# Reading the interface of a minibinder against a DUF1905 protein

The starting design is a 74-residue helical minibinder set against a DUF1905 domain-containing protein from the Terrabacteria group. Its first two helices meet a helical region of the target, while its opening loop and third helix lie against the target's strands.

Target sequence: MKFVSQLTVVEADNAGIVVPAEVVDSLNGGKHPKVSVTLNGFTYRSSIASMGGQYLIPCSKARRTEGKLEVDVPYEIEIALDTAPREVEIPEELAAHFAEHPAVKAAWDAMSYSNQLRLVTPALNAKKPETRARNIEKIIAQLAGN

Starting binder: SDYYEFEDQSLQDILEHAASYIEQEGLEATDEELTEVLRRLYKQYGYTYDEYLFFLPFAIRLVRRRLRERRAQQ

Backbone model:
């Protein structure tokens, strides 16, 4: 998908590529897809985000330096959906429970990717073993219908 | 003007997880603590390091706002 656009400053040294809504729609990857971006002969991986009423592709100062990109300069930009598979990391304790409880595993498999992420993330990020254990117990209880 | 709002559900979920983590772990929401948890969350949600750097200053301010709002409702 090709279009002409520019980088705009969002804050201080933060900039994003402005993506017209019709380009987002034409990609048919939803409103916030992961994308591969090419401009000025430079390619990097990013995503389309919605901020301040605009669709933007983050373009860090490091990427602008690498690509010799300037703010408020028009470029021919090519974007493509980044379709790499996405899998939710499952805590080992939860995976062990799934192996012994097929109904709980089935409830997990029936959840969307984003709901699986939302459910498991507190356990994945807990630093204390007792906090991790409590979060895993909550997941199991929810999946078992309790 | 004071805060850029994220409209993406994944970006909103990350903020909520970060706020919950700070409360659950009894942390002070220092820049170091927020940077550490947000780095893990953005990675878990499949964002690149450059995307994480782009979102980070906004995310820090927005997590702190969520924490203040939670305290006001206690």
């Amino acid at each position: 998908m090709k279009f002409v656009s520019q980088l705009t400053v969002v804050e201080a040294d933060n900039a994003g590529i402005v993506v017209p809504a019709e380009v987002v729609d034409s990609l048919n990857g939803g409103k916030h897809p992961k994308v591969s971006v090419t401009l000025n002969g430079f390619t990097y991986r990013s995503s389309i985000a919605s901020m301040g009423g605009q669709y933007l592709i983050p373009c860090s100062k490091a990427r602008r330096t690498e690509g010799k990109l300037e703010v408020d300069v028009p470029y021919e930009i090519e974007i493509a959906l980044d379709t790499a598979p996405r899998e939710v990391e499952i805590p080992e304790e939860l995976a062990a429970h799934f192996a012994e409880h097929p109904a709980v595993k089935a409830a997990w498999d029936a959840m969307s990717y984003s709901n699986q992420l939302r459910l498991v993330t507190p356990a994945l990020n807990a630093k204390k073993p007792e906090t991790r254990a409590r979060n895993i117990e909550k997941i199991i209880a929810q999946l078992a219908g309790n | 003007s004071d805060y850029y709002e994220f409209e993406d559900q994944s970006l909103q979920d990350i903020l909520e997880h970060a706020a919950s983590y700070i409360e659950q772990e009894g942390l002070e929401a220092t820049d170091e603590e927020l940077t550490e948890v947000l780095r893990r969350l953005y990675k878990q949600y499949g964002y690149t390091y450059d995307e994480y750097l782009f979102f980070l200053p906004f995310a820090i301010r927005l997590v702190r706002r969520r924490l203040r709002e939670r305290r006001a409702q206690q």

Binder Phe54, Phe55 and Phe58 gather around target Met51, and binder Asp13 and His17 meet target Arg118. All structures and binding effects here are computed, with none measured in the laboratory. Each step mutates the parent sequence, meaning the best binder so far.

## Step 1

What follows from changing tyrosine 45 to proline, tyrosine 47 to aspartate and phenylalanine 55 to glutamate?

Predicted binding is much weaker. The three rings lay against target Leu117, Lys34 and the Ala49/Met51/Pro58 patch, respectively, and the variant has no reliable placement. Proline in a helix and charge on a nonpolar patch are both plausible causes.

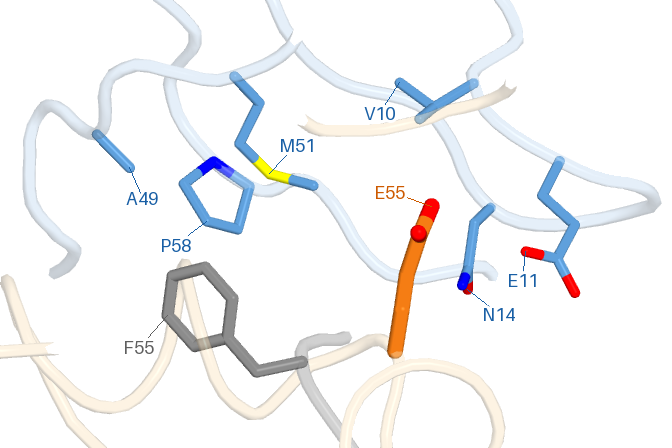
Phenylalanine 55 to glutamate, overlaid on the parent's pose near target Ala49, Met51 and Pro58, with the old side chain gray, the new orange and target residues blue. Throughout, dashed lines are the polar contacts of just the one model drawn; the text counts only contacts that most of the models share.

## Step 2

How do tyrosine 45 to tryptophan and phenylalanine 55 to leucine fare?

They are predicted to destabilize the complex greatly. Trp45 keeps target Leu117 and adds Thr121, but Leu55 loses target Ala49, Met51 and Pro58, perhaps lacking the ring's reach.

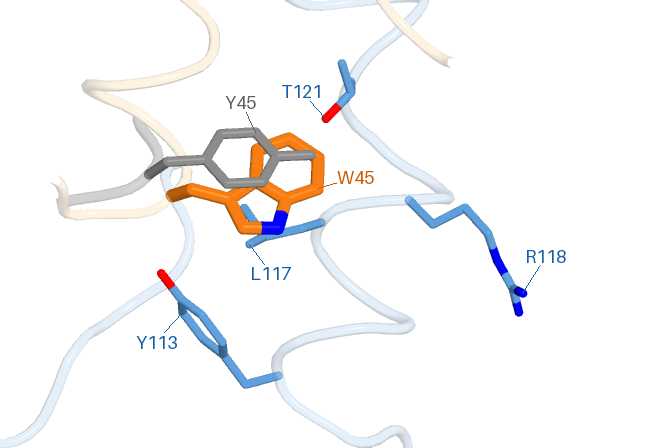
Tyrosine 45 to tryptophan, beside target Leu117 and Thr121.

## Step 3

What about glutamine 44 to asparagine, glutamate 51 to asparagine and phenylalanine 54 to histidine?

Predicted binding is far weaker. Gln44 and Glu51 hydrogen-bonded to target Asn125 and Ser47, respectively, while Phe54 nestled against target Val10, Met51 and Pro58. The new arrangement is uncertain, but shorter or more polar replacements may forfeit these contacts.

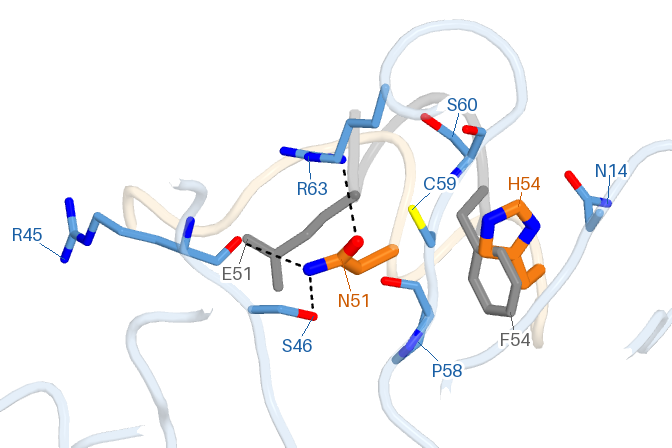
Phenylalanine 54 to histidine and glutamate 51 to asparagine, near target Asn14, Ser46 and Pro58.

## Step 4

What comes of aspartate 13 to glutamate with glutamate 25 to serine?

Predicted binding is essentially unchanged, and the parent sequence stays. The longer Glu13 still touches target Arg118 but loses the salt bridge. Position 25 only grazes the target with either side chain.

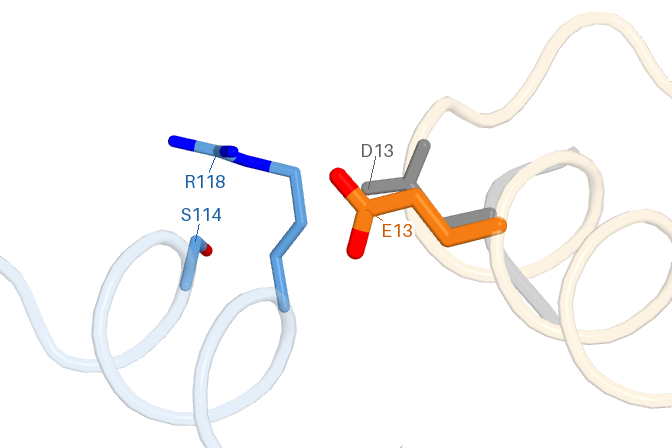
Aspartate 13 to glutamate, beside target Ser114 and Arg118.

## Step 5

How does the complex respond to glutamate 7 to proline and glutamine 44 to tyrosine?

Severe destabilization is predicted, with no dependable pose. Glu7 shared a backbone hydrogen bond with target Ser50, which proline could disrupt. Tyrosine may be too bulky where Gln44 met target Leu124 and Asn125.

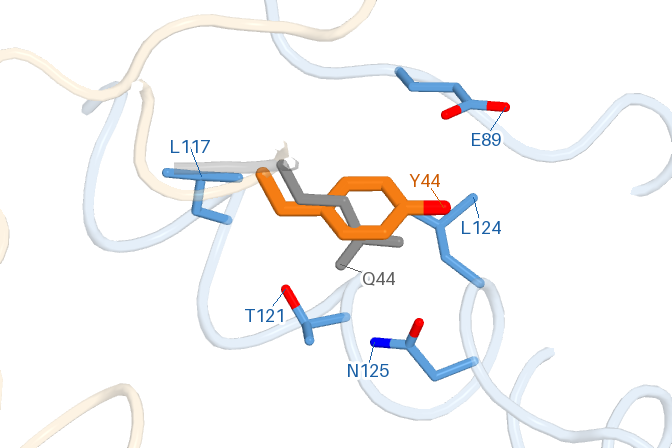
Glutamine 44 to tyrosine, overlaid on the parent's pose near target Leu124 and Asn125.

## Step 6

What about aspartate 8 to glutamine, tyrosine 42 to phenylalanine and glutamine 44 to threonine?

These mutations are predicted to stabilize the complex, and all enter the parent sequence. Gln8 stays against target His32 without aspartate's hydrogen bonds, and position 42 remains off the interface. The compact Thr44 still hydrogen-bonds to target Asn125.

The helices may now sit better: binder Leu41 and Tyr45 gain packing against target Asn125 and Thr121, respectively, and binder Glu25 forms a salt bridge with target Lys128. No single mutation can take the credit.

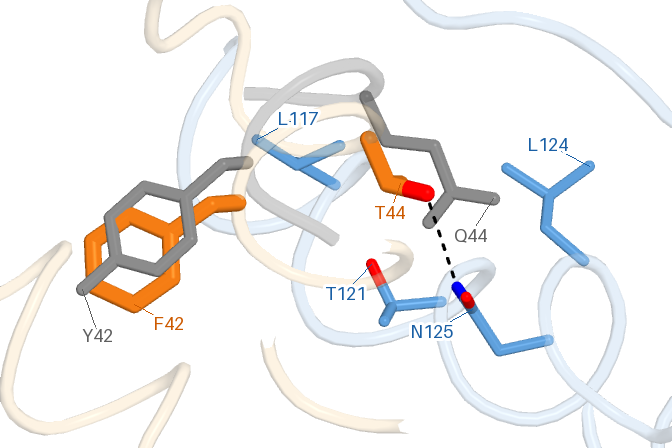
Glutamine 44 to threonine and tyrosine 42 to phenylalanine, with target Thr121 and Asn125.

## Step 7

Where do glutamate 36 to aspartate, leucine 41 to aspartate and phenylalanine 54 to glutamine lead?

They lead to much weaker predicted binding and an uncertain pose. Glu36 paired with target Lys127, Leu41 touched target Asn125, and Phe54 covered the target's Met51 patch. Making two hydrophobic side chains polar probably costs packing.

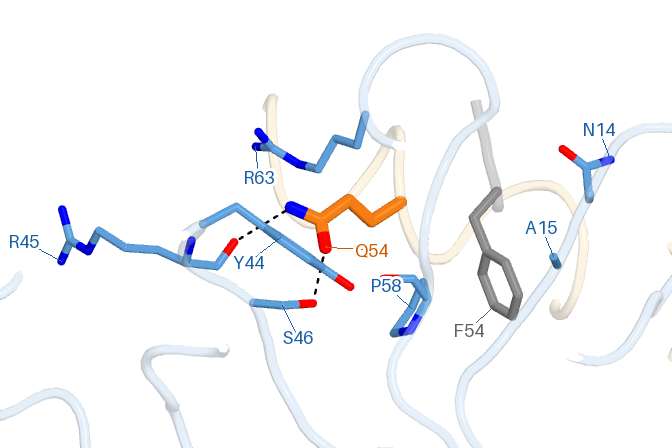
Phenylalanine 54 to glutamine, near target Asn14, Ala15 and Pro58.

## Step 8

What is the effect of glutamine 8 to phenylalanine, glutamate 25 to leucine and arginine 40 to histidine?

The trio is predicted to destabilize the complex sharply, leaving the binder's placement unclear. Gln8 rested on target His32. Losing Glu25's bridge to target Lys128 may outweigh any relief of repulsion between binder Arg40 and target Lys127.

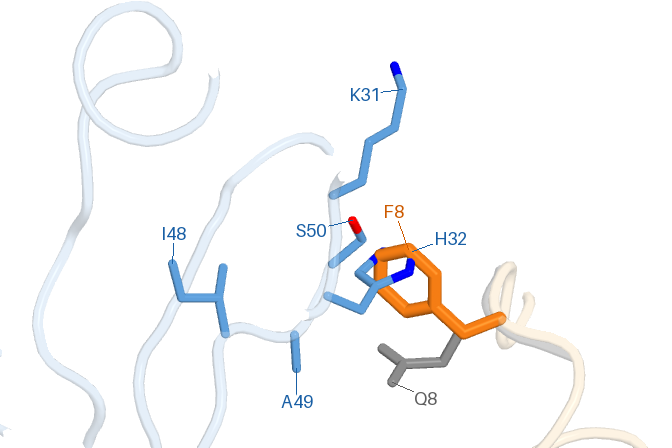
Glutamine 8 to phenylalanine, overlaid on the parent's pose near target His32 and Ala49.

## Step 9

How do glutamine 8 to serine, glutamine 24 to aspartate and leucine 41 to tyrosine compare with the parent sequence?

Predicted binding is weaker. Ser8 keeps target His32, position 24 still has no lasting partner, and Tyr41 reaches target Thr121 as well as Asn125. These contacts do not explain the decline.

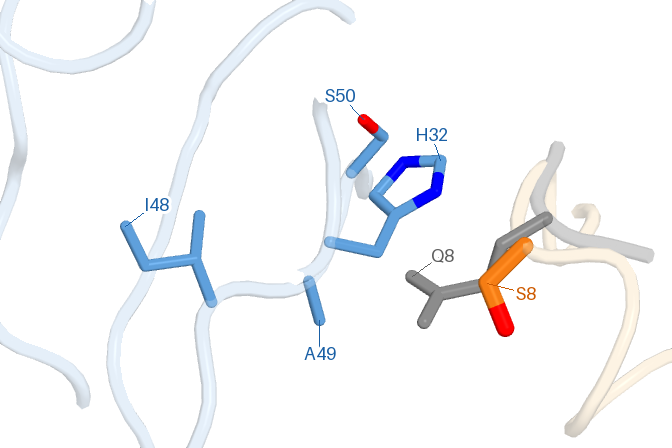
Glutamine 8 to serine, beside target His32 and Ala49.

## Step 10

What follows from glutamine 24 to glutamate and glycine 46 to glutamine?

Predicted binding is stronger, and both mutations are carried forward. Gly46's backbone hydrogen bond to target Lys34 gives way to bonds from Gln46 to target Tyr113 and the backbone of Glu87. Glutamine's polar reach plausibly helps, though Glu24, which remains off the interface, could contribute indirectly.

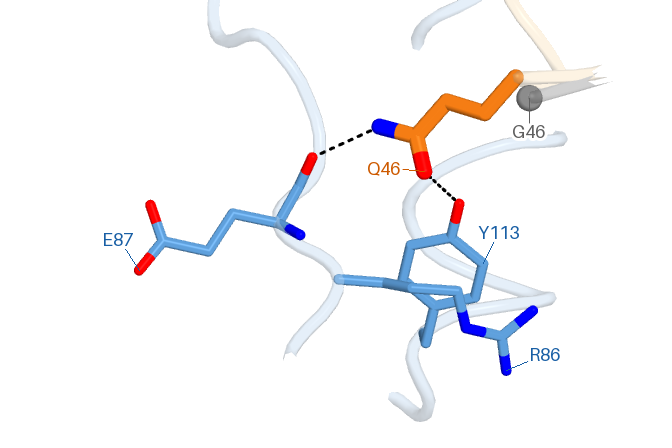
Glycine 46 to glutamine, with target Arg86, Glu87 and Tyr113.

## Step 11

What happens with glutamate 5 to asparagine, leucine 41 to glutamine and aspartate 50 to serine?

The complex is predicted to be far less stable, and no trustworthy pose emerges. Glu5 had no regular partner, so suspicion falls on losing Leu41's packing against target Asn125 or Asp50's bonds to target Ser60 and Arg63.

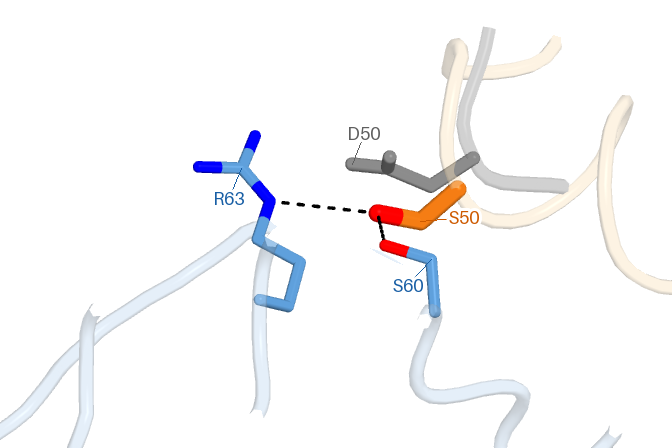
Aspartate 50 to serine, beside target Ser60 and Arg63.

## Step 12

How do glutamine 9 to leucine, tyrosine 47 to phenylalanine and phenylalanine 55 to tyrosine fare?

They weaken predicted binding. Positions 9 and 47 hardly engage the target before or after. Tyr55 keeps target Ala49 but trades Pro58 for Met51, so its hydroxyl may shift the ring unfavorably.

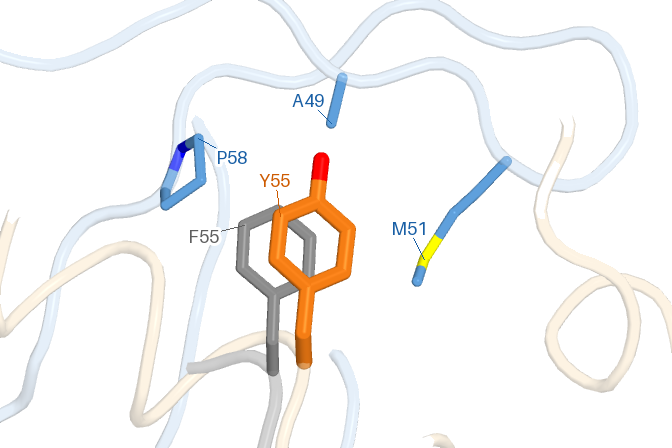
Phenylalanine 55 to tyrosine, with target Ala49, Met51 and Pro58.

## Step 13

What comes of glutamate 25 to aspartate and tyrosine 47 to lysine?

The pair is predicted to destabilize the complex. Asp25 loses the bridge to target Lys128, apparently for lack of length. Lys47, like tyrosine, only brushes target Lys34, while binder Glu51 loses contact with target Ser46 and the Ser47 backbone.

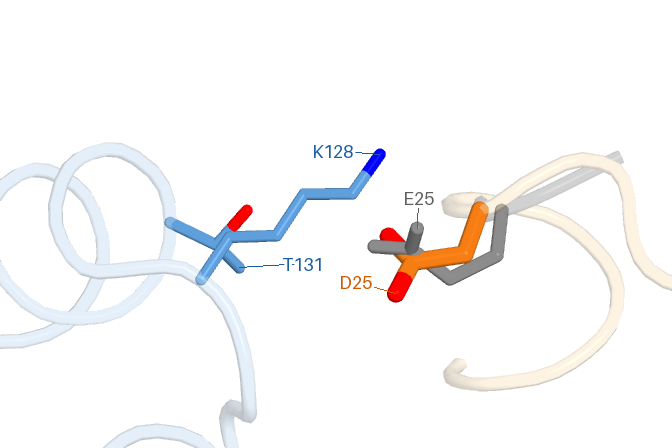
Glutamate 25 to aspartate, near target Lys128 and Thr131.

## Step 14

What about glutamate 7 to threonine, aspartate 50 to serine and phenylalanine 54 to serine?

Predicted binding falls steeply. Position 7 switches its hydrogen bond from target Ser50 to His32. The two new serines give up the salt bridge to target Arg63 and the ring's broad packing, probably the costlier changes.

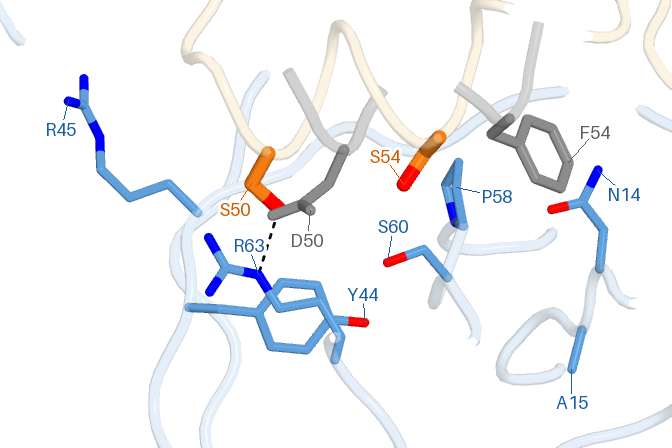
Phenylalanine 54 to serine and aspartate 50 to serine, near target Asn14, Pro58, Ser60 and Arg63.

## Step 15

Where do glutamine 8 to asparagine, glutamine 9 to glutamate and threonine 44 to glutamine lead?

Predicted binding is much weaker, although Glu9 gains a salt bridge with target Arg118. Asn8 loses target Ala49. Gln44 still bonds to target Asn125, but binder Leu41 leaves that residue and binder Glu25 loses target Lys128. This partly reverses step 6, suggesting that threonine seats the helices better.

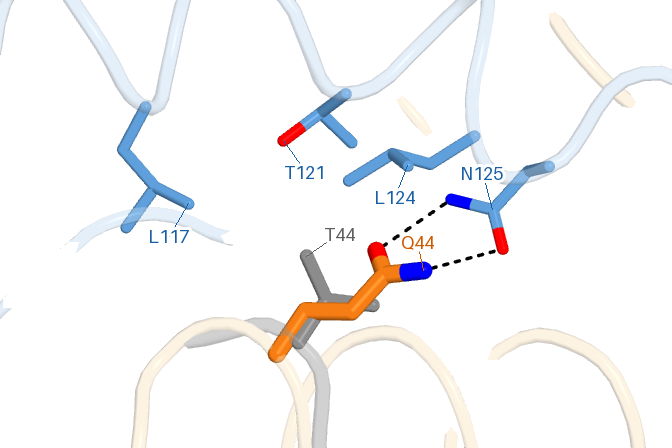
Threonine 44 to glutamine, beside target Leu124 and Asn125.

## Step 16

What is the effect of threonine 44 to serine and phenylalanine 54 to leucine?

They are predicted to destabilize the complex greatly. Ser44 retains the bond to target Asn125, but binder Glu25 loses its salt bridge. Leu54 keeps target Val10, Met51 and Pro58 while losing Asn14 and Ala15, suggesting that ring shape matters alongside hydrophobicity.

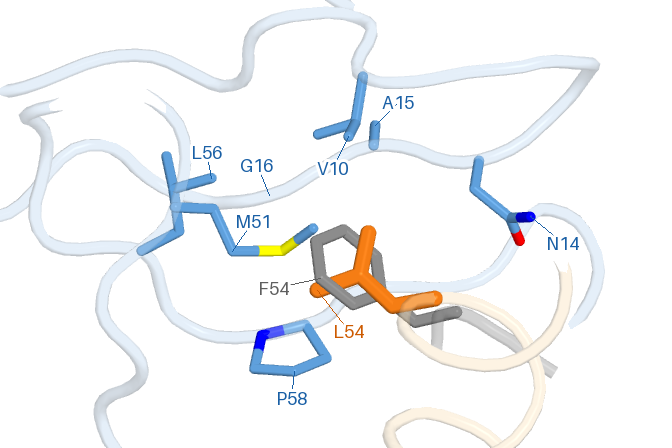
Phenylalanine 54 to leucine, among target Val10, Asn14, Ala15, Met51 and Pro58.

## Step 17

What happens with glutamine 8 to serine and histidine 17 to isoleucine?

Weaker binding is predicted. Ser8 holds target His32 but loses Ala49, and Ile17 holds target Thr121 and Pro122 but loses Arg118. Either loss could contribute.

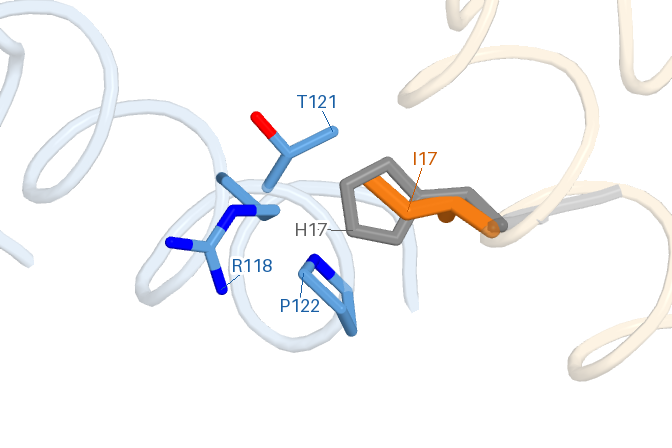
Histidine 17 to isoleucine, with target Arg118, Thr121 and Pro122.

## What this target wants from a binder

The best design comes from step 10 and carries Gln8, Glu24, Phe42, Thr44 and Gln46. Its interface is confidently modelled, and its predicted binding is stronger than the starting design's.

Final binder: SDYYEFEQQSLQDILEHAASYIEEEGLEATDEELTEVLRRLFKTYQYTYDEYLFFLPFAIRLVRRRLRERRAQQ

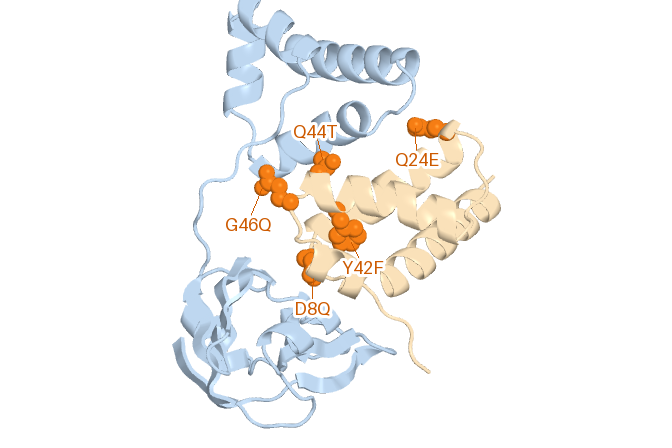
The final complex, with the target pale blue, the binder pale orange and side chains that differ from the start as orange spheres.

Because mutations always came in groups, preferences at single positions are inferences. Against the target's strands, the predictions favor phenylalanines at binder positions 54 and 55, alongside the acids Asp50, for target Ser60 and Arg63, and Glu51, for target Lys34 and Ser47. Binder Gln8 spans target His32 and Ala49. Binder Phe58 and Arg61 also make contact but were never varied.

Against the target's helical region, they favor binder His17 for packing, a long acid at 25 for target Lys128, leucine at 41 and threonine at 44 around target Asn125, and glutamine at 46 for target Glu87 and Tyr113.

The predictions argue against smaller or more polar residues at binder positions 54 and 55, proline at 7 or 45, and removing the acids at 50 and 51. They also caution against judging a design by one new contact when established ones are lost.